Side-chain replacements in a nanobody against a DUF3310 domain-containing protein

Target, a DUF3310 domain-containing protein: MTEEKINHPAHYNQLPHEVIEIVADRDFCSGNVVKYLMRAPYKGNAVDDLKKARWYLIWLLEHNYPIGSRDLYHKEYRMTCENANAISGPGAGEISKAIKLFVSGYGEEALAAIDKAIDEQESEK

Starting nanobody: QVQLQESGGGLVQPGGSLRLSCAASGSISNFFSMGWYRQPPGKQREWVATITRRGSTLYADSVKGRFAISRDNAKNTVYLQMNDLKPEDTAVYYCNASGRYGGSWGQGTQVTVSS

Here is the predicted structure of the unmutated complex.
Amino acid sequence: MTEEKINHPAHYNQLPHEVIEIVADRDFCSGNVVKYLMRAPYKGNAVDDLKKARWYLIWLLEHNYPIGSRDLYHKEYRMTCENANAISGPGAGEISKAIKLFVSGYGEEALAAIDKAIDEQESEK
Amino acid sequence: QVQLQESGGGLVQPGGSLRLSCAASGSISNFFSMGWYRQPPGKQREWVATITRRGSTLYADSVKGRFAISRDNAKNTVYLQMNDLKPEDTAVYYCNASGRYGGSWGQGTQVTVSS
């Protein structure tokens, strides 16, 4: 283990904005949806993170909690979309789509995109 | 656990049509989305179409304009109308439902497009 891995996880250099800047003002569940979706492409086991995001999204949908950004013109919405557009690696297309659908308020469609990403990655094995 | 059963597959000539049905053993209004995947011979399973609980429809690019997904909540059934079928549409078609405890899958129905 190195200090670089603790202070500068590998995925920091691949996204325009630090995830904490995006999710700090979100409630716990919605923040975790965004966090795990943005982290998944940069972890060795993306499926685990996609399933975590899925779990929190299901909770929001079942309890009718707000899904999207509270202000579509606000800095958080813009930073979220910029990170989504910068995602690369396995599953990037569906993960980027899921993030954009989520912050736009389309929770059921975001869930569908997450499920597609999981199936694609499990099918590769 | 809700069980899903596909039907309506078969052999059809290129340019023909089929309508697949996916009957659920319980209410489909409890799922956040339902959809269709397919597995062509010797290939990995691929997504085809999704209908959300709110009624939004999503399609893979390869089937847009030719396939239409719909549902009938009273019959607990999801449909896939497949028009202008092509040999590359040959696959086992699986119904899928997304709910709290993960996805439910049917057993599949064979669609073969051949002259």

The target site is helical and largely acidic. It includes Glu62, Glu108, Glu109, Asp115 and Asp119, the basic Arg54 and Lys116, and a hydrophobic patch of Ile58, Leu61 and Leu111. Numbering is sequential along each chain, not by antibody convention, and both chains have an Arg54.

All structures and binding effects here are computed, not measured. Each trial replaces binder residues in the working design, the best so far, and only improvements are carried forward.

1. Phe32 in CDR1 rests on the target's hydrophobic patch and Glu62, while Ser98 in CDR3 hydrogen-bonds to target Arg54 and Asp115. Does the Phe32Val/Ser98Thr variant lose predicted affinity? Result: Yes, a great deal, and no reliable complex emerges. Valine may be too short to cover the patch, though either replacement could be responsible.

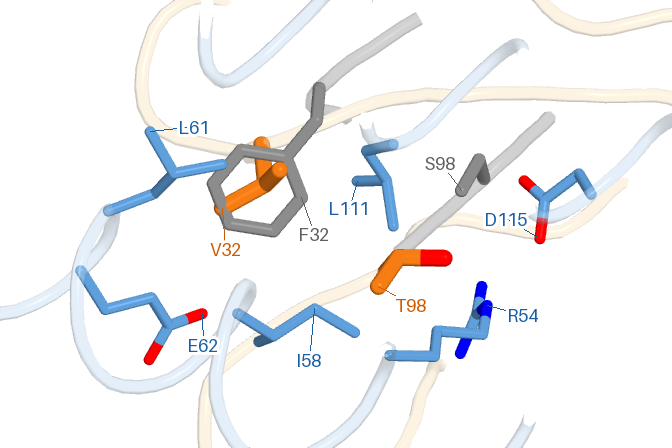
Phe32Val/Ser98Thr, with old side chains gray, new ones orange, and target residues including Arg54, Ile58, Leu61 and Asp115 blue. In every panel, a dashed line is a polar contact in that particular model; some don't hold up in repeat predictions, and the text doesn't count them.

2. Ser33 in CDR1 grazes target Ala112, and Ser98 bonds to target Arg54 and Asp115. Would you expect Ser33Asp/Ser98Met to push affinity up or down? Result: Sharply down in the prediction, with no dependable binding mode. Aspartate may be repelled by target Asp115, or methionine may be too bulky.

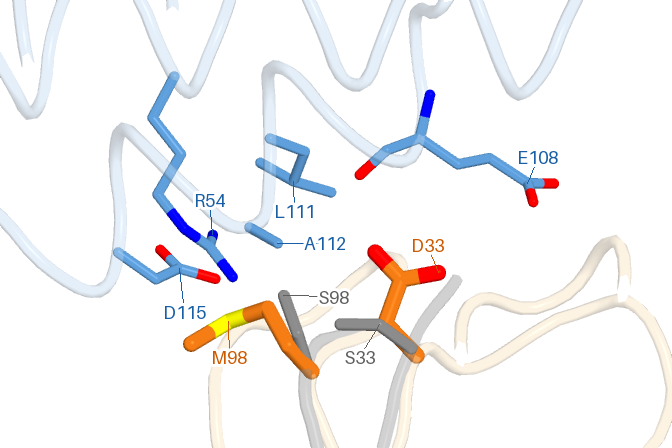
Ser33Asp/Ser98Met overlaid on the earlier pose, with target Arg54, Ala112 and Asp115.

3. Phe32 covers the hydrophobic patch, and Arg100 in CDR3 forms a salt bridge with target Glu62. Does Phe32Arg/Arg100Lys show enhanced predicted affinity over the working design? Result: No, greatly diminished. The binder cannot be placed with confidence, plausibly because a charge suits the patch poorly, although the lysine may also contribute.

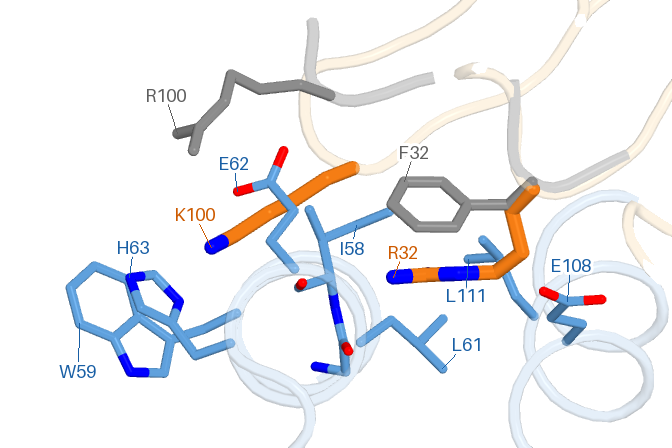
Phe32Arg/Arg100Lys overlaid on the earlier pose, with target Ile58, Leu61, Glu62 and Leu111.

4. Ser29 in CDR1 makes no lasting contact, while Ser56 in CDR2 hydrogen-bonds to target Glu109. Is Ser29Phe/Ser56Gly predicted to be a stronger binder or a weaker one? Result: A much weaker one, without a trustworthy pose. Glycine removes the bonding hydroxyl, and phenylalanine might disturb CDR1.

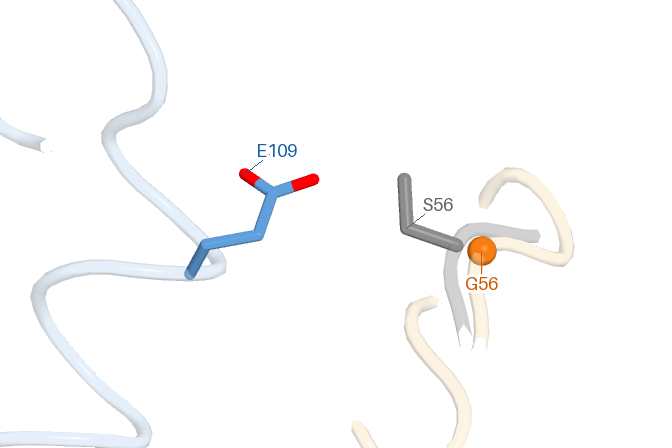
Ser56Gly overlaid on the earlier pose, with target Glu109.

5. The Phe32 ring lies against target Ile58, Leu61, Glu62 and Leu111. Does Phe32Gly lose computed affinity? Result: Yes, heavily, and no convincing complex forms. This lone replacement shows that the prediction depends on the phenylalanine, probably because it buries the hydrophobic patch.

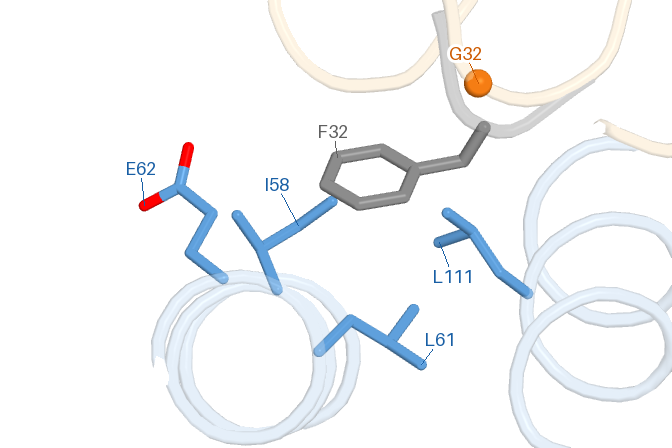
Phe32Gly overlaid on the earlier pose, with target Ile58, Leu61, Glu62 and Leu111.

6. Ser98 bonds to target Arg54 and Asp115, and Arg100 pairs with target Glu62. In your view, does Ser98Val/Arg100Met move predicted affinity up or down? Result: Far down, leaving the pose uncertain. Methionine cannot form the salt bridge, and branched valine may crowd its neighbours.

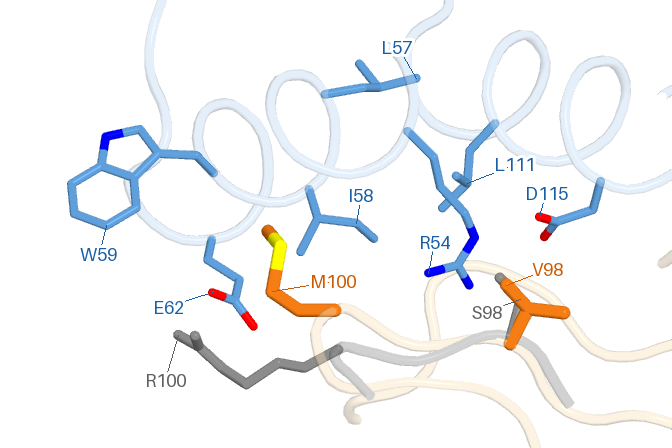
Ser98Val/Arg100Met overlaid on the earlier pose, with target Arg54, Glu62 and Asp115.

7. Ser33 only brushes target Ala112. Does Ser33His enhance modelled affinity? Result: Yes, and it joins the working design. His33 lies against target Leu111, Ala112 and Asp115 and hydrogen-bonds to that aspartate. The ring appears to fill space that serine leaves empty while giving the carboxylate a partner.

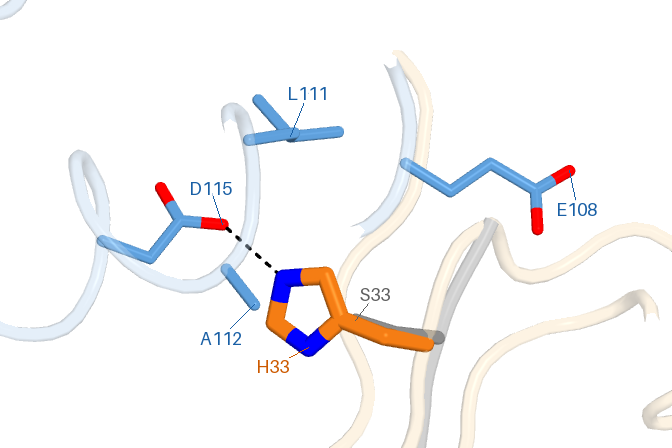
Ser33His with target Glu108, Leu111, Ala112 and Asp115.

8. Ser56 touches and hydrogen-bonds to target Glu109. Which better describes Ser56Gly alone, a stronger predicted binder or a weaker one? Result: A weaker one. Glycine scarcely reaches Glu109, and binder Arg54 loses its salt bridge to that residue. The missing hydroxyl is the likely cause.

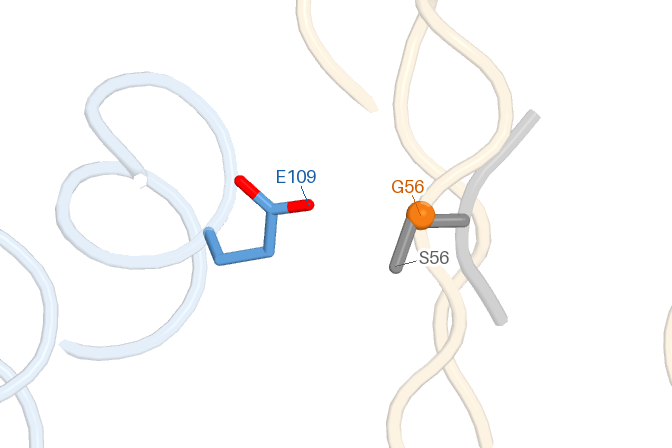
Ser56Gly with target Glu109.

9. Binder Arg54 in CDR2 makes a backbone hydrogen bond to target Glu108 and a salt bridge to Glu109, while Gly102 in CDR3 grazes target Arg54. Does Arg54Lys/Gly102Glu lose affinity? Result: No, predicted affinity is about the same, so neither replacement is kept. Lysine preserves both interactions and leans on Glu108, while Glu102 hardly meets the target, which may explain the tie.

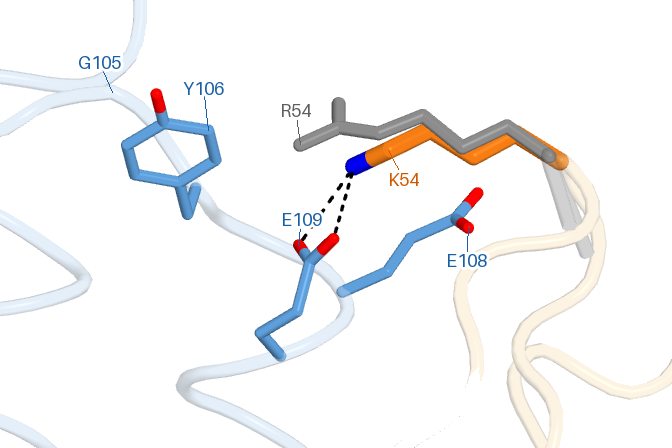
Arg54Lys with target Glu108 and Glu109.

10. Ser98 bonds to target Arg54 and Asp115, and Arg100 bridges to target Glu62. Which way do you think Ser98Gly/Arg100Thr pushes computed affinity? Result: Steeply down, with no reliable placement. The lost charge pair is a likely cause, though glycine could also loosen CDR3.

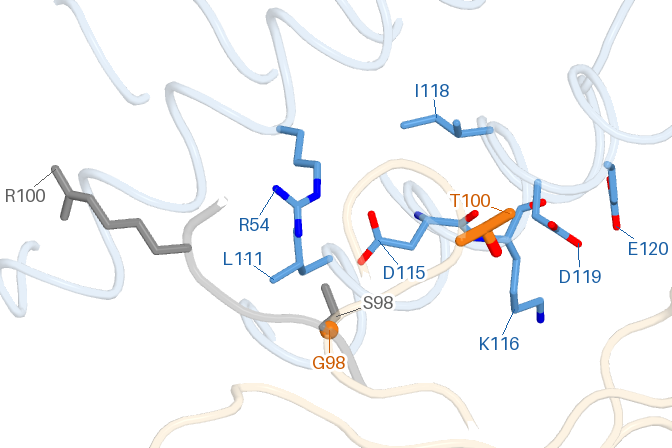
Ser98Gly/Arg100Thr overlaid on the earlier pose, with target Arg54, Leu111 and Asp115.

11. Leu58 in CDR2 rests on target Glu109, and Ser98 bonds to target Arg54 and Asp115. Does Leu58Met/Ser98Ala show enhanced predicted affinity? Result: Yes, enhanced, and both replacements are kept. Met58 still contacts Glu109, while Ala98 only skims serine's former partners, so those hydrogen bonds seem dispensable. The contacts do not explain the gain, and neither replacement can be credited alone.

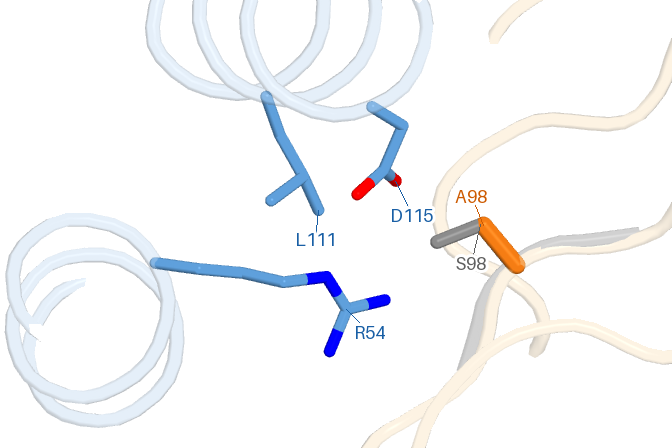
Ser98Ala with target Arg54, Leu111 and Asp115.

12. His33 contacts target Leu111, Ala112 and Asp115, and binder Arg54 engages target Glu108 and Glu109. Is His33Glu/Arg54Lys modelled as stronger or weaker than the working design? Result: Far weaker, with no credible complex. Lysine is tolerated in trial 9, so suspicion falls on placing glutamate beside target Asp115.

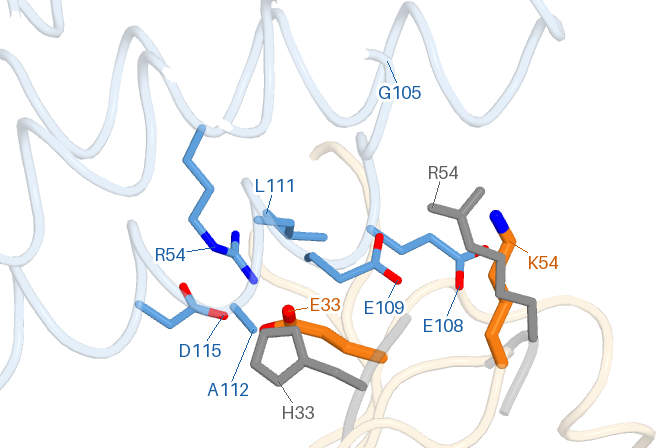
His33Glu/Arg54Lys with target Glu108, Glu109, Ala112 and Asp115.

13. Binder Arg54 engages target Glu108 and Glu109, while Arg100 pairs with target Glu62 and bonds through its backbone to target Arg54. Does Arg54Lys/Arg100Tyr lose predicted affinity? Result: Yes, severely, and the binding mode is unresolved. Tyrosine is the likelier cause, suggesting that bulk cannot substitute for arginine's charge.

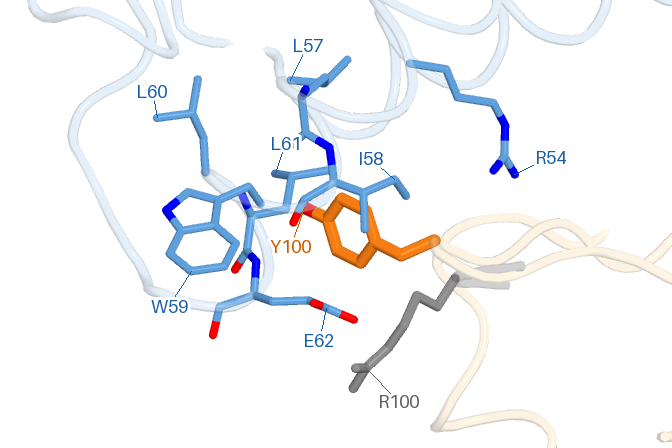
Arg100Tyr overlaid on the earlier pose, with target Arg54, Ile58 and Glu62.

14. Phe32 spans the hydrophobic patch and target Glu62, and binder Arg54 holds target Glu108 and Glu109. Would you guess that Phe32Leu/Arg54His raises or lowers predicted affinity? Result: It lowers it greatly. Leu32 keeps the patch but misses Glu62, and His54 touches and bonds to Glu108 without bridging to Glu109. Ser56 also stops packing against Glu109, and Arg100 loses its backbone bond to target Arg54. Leucine may seat the binder less well than the ring does, but its effect is not isolated.

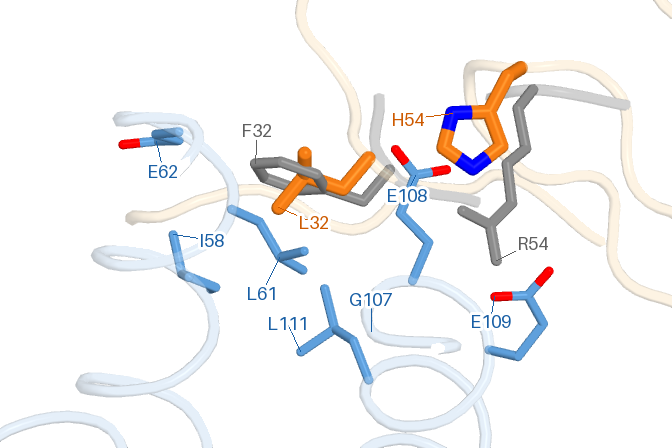
Phe32Leu/Arg54His with target Ile58, Leu61, Glu62, Glu108, Glu109 and Leu111.

15. Gly102 makes only glancing contact with target Arg54. Does Gly102Leu enhance computed affinity? Result: No, it is comparable, and glycine stays. Leucine reaches target Lys51, Arg54 and Ile118, and binder Arg54 gains a salt bridge to target Glu108, while binder Gln44 stops packing against target Ser123. These changes may offset one another, or the added contacts may be worth little.

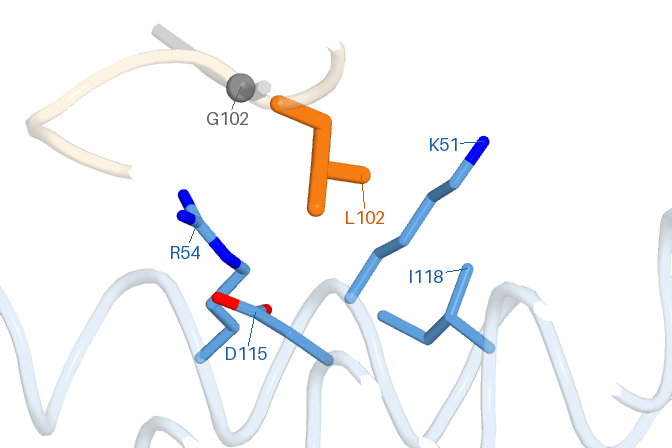
Gly102Leu with target Lys51, Arg54, Asp115 and Ile118.

16. Binder Arg54 bonds to target Glu108 and bridges to Glu109, while Thr57 in CDR2 has no consistent contact. Is Arg54Ser/Thr57Leu predicted to bind more strongly or more weakly? Result: More strongly, and both replacements are kept. Ser54 gives up the salt bridge but retains the backbone bond and adds a side-chain hydrogen bond to Glu108. A short donor may fit well here, although Leu57, still without stable target contact, could help indirectly.

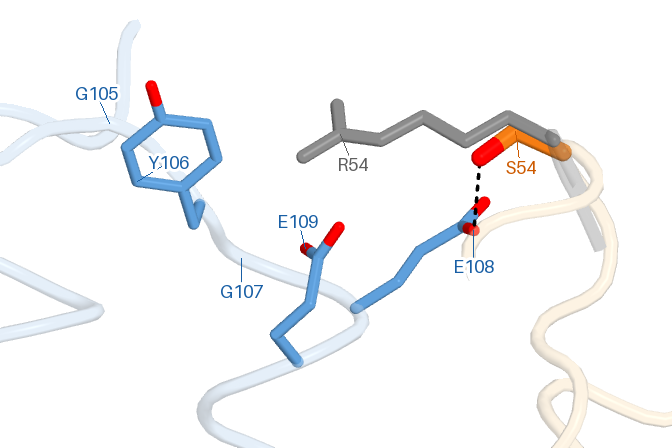
Arg54Ser with target Gly107, Glu108 and Glu109.

17. Arg100 pairs with target Glu62, and its backbone bonds to target Arg54. Does Arg100Asn lose modelled affinity? Result: Yes, by a wide margin, with no dependable pose. This isolates position 100, where short, neutral asparagine presumably cannot make up for the salt bridge.

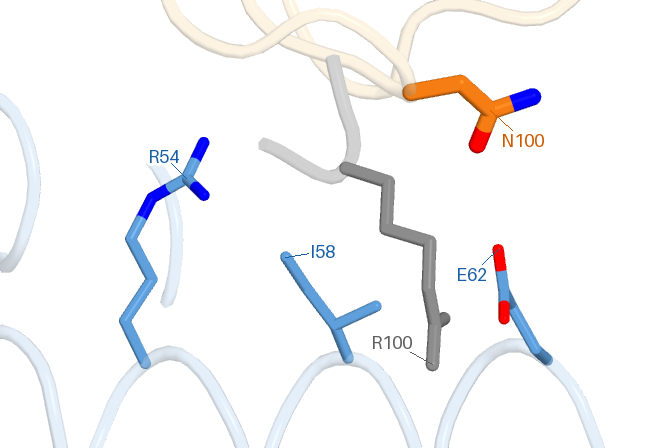
Arg100Asn overlaid on the earlier pose, with target Arg54, Ile58 and Glu62.

18. Ser54 bonds to target Glu108, and Arg100 engages target Glu62 and Arg54. Do you expect Ser54Asp/Arg100Thr to send affinity up or down? Result: Far down in the prediction, with no well-defined complex. Losing arginine may be enough, and aspartate beside Glu108 probably adds repulsion.

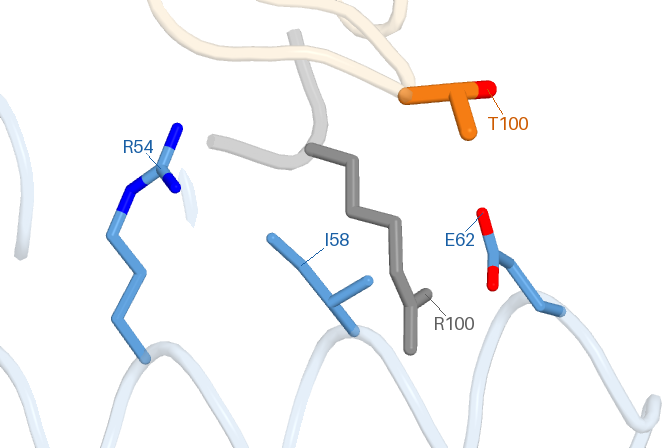
Arg100Thr overlaid on the earlier pose, with target Arg54, Ile58 and Glu62.

The best design overall comes from trial 16. It carries Ser33His/Arg54Ser/Thr57Leu/Leu58Met/Ser98Ala, has a confidently modelled interface, and is predicted to bind far better than the starting nanobody.

Final nanobody: QVQLQESGGGLVQPGGSLRLSCAASGSISNFFHMGWYRQPPGKQREWVATITRSGSLMYADSVKGRFAISRDNAKNTVYLQMNDLKPEDTAVYYCNAAGRYGGSWGQGTQVTVSS

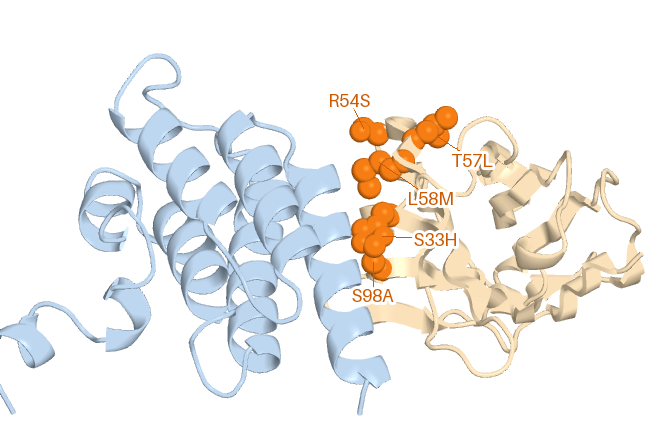
The final complex, with the target pale blue, the binder pale orange, and side chains that differ from the start as orange spheres.

What does this target want from a binder? The predictions favor phenylalanine at binder position 32, over target Ile58, Leu61 and Leu111, and arginine at 100, opposite target Glu62. They also favor histidine at 33, which both packs against the helix and bonds to target Asp115.

In CDR2 they favor hydrogen-bond donors facing target Glu108 and Glu109, as Thr52, Ser54 and Ser56 provide, alongside the salt bridge from binder Arg53. Small alanine is accommodated at 98, though Ala98 with Met58, like Ser54 with Leu57, is supported only as a pair. Framework residues, untested here, complete the modelled interface: Tyr37, Arg45 and Trp105 meet target Asp119, Trp47 meets target Lys116, and Gln44 meets target Glu120 and Ser123.

The predictions argue against replacing Phe32 or Arg100 and against removing the Ser56 hydroxyl. Less certainly, since the evidence comes from paired replacements, they disfavor acidic side chains at 33 or 54 and side chains larger than serine at 98.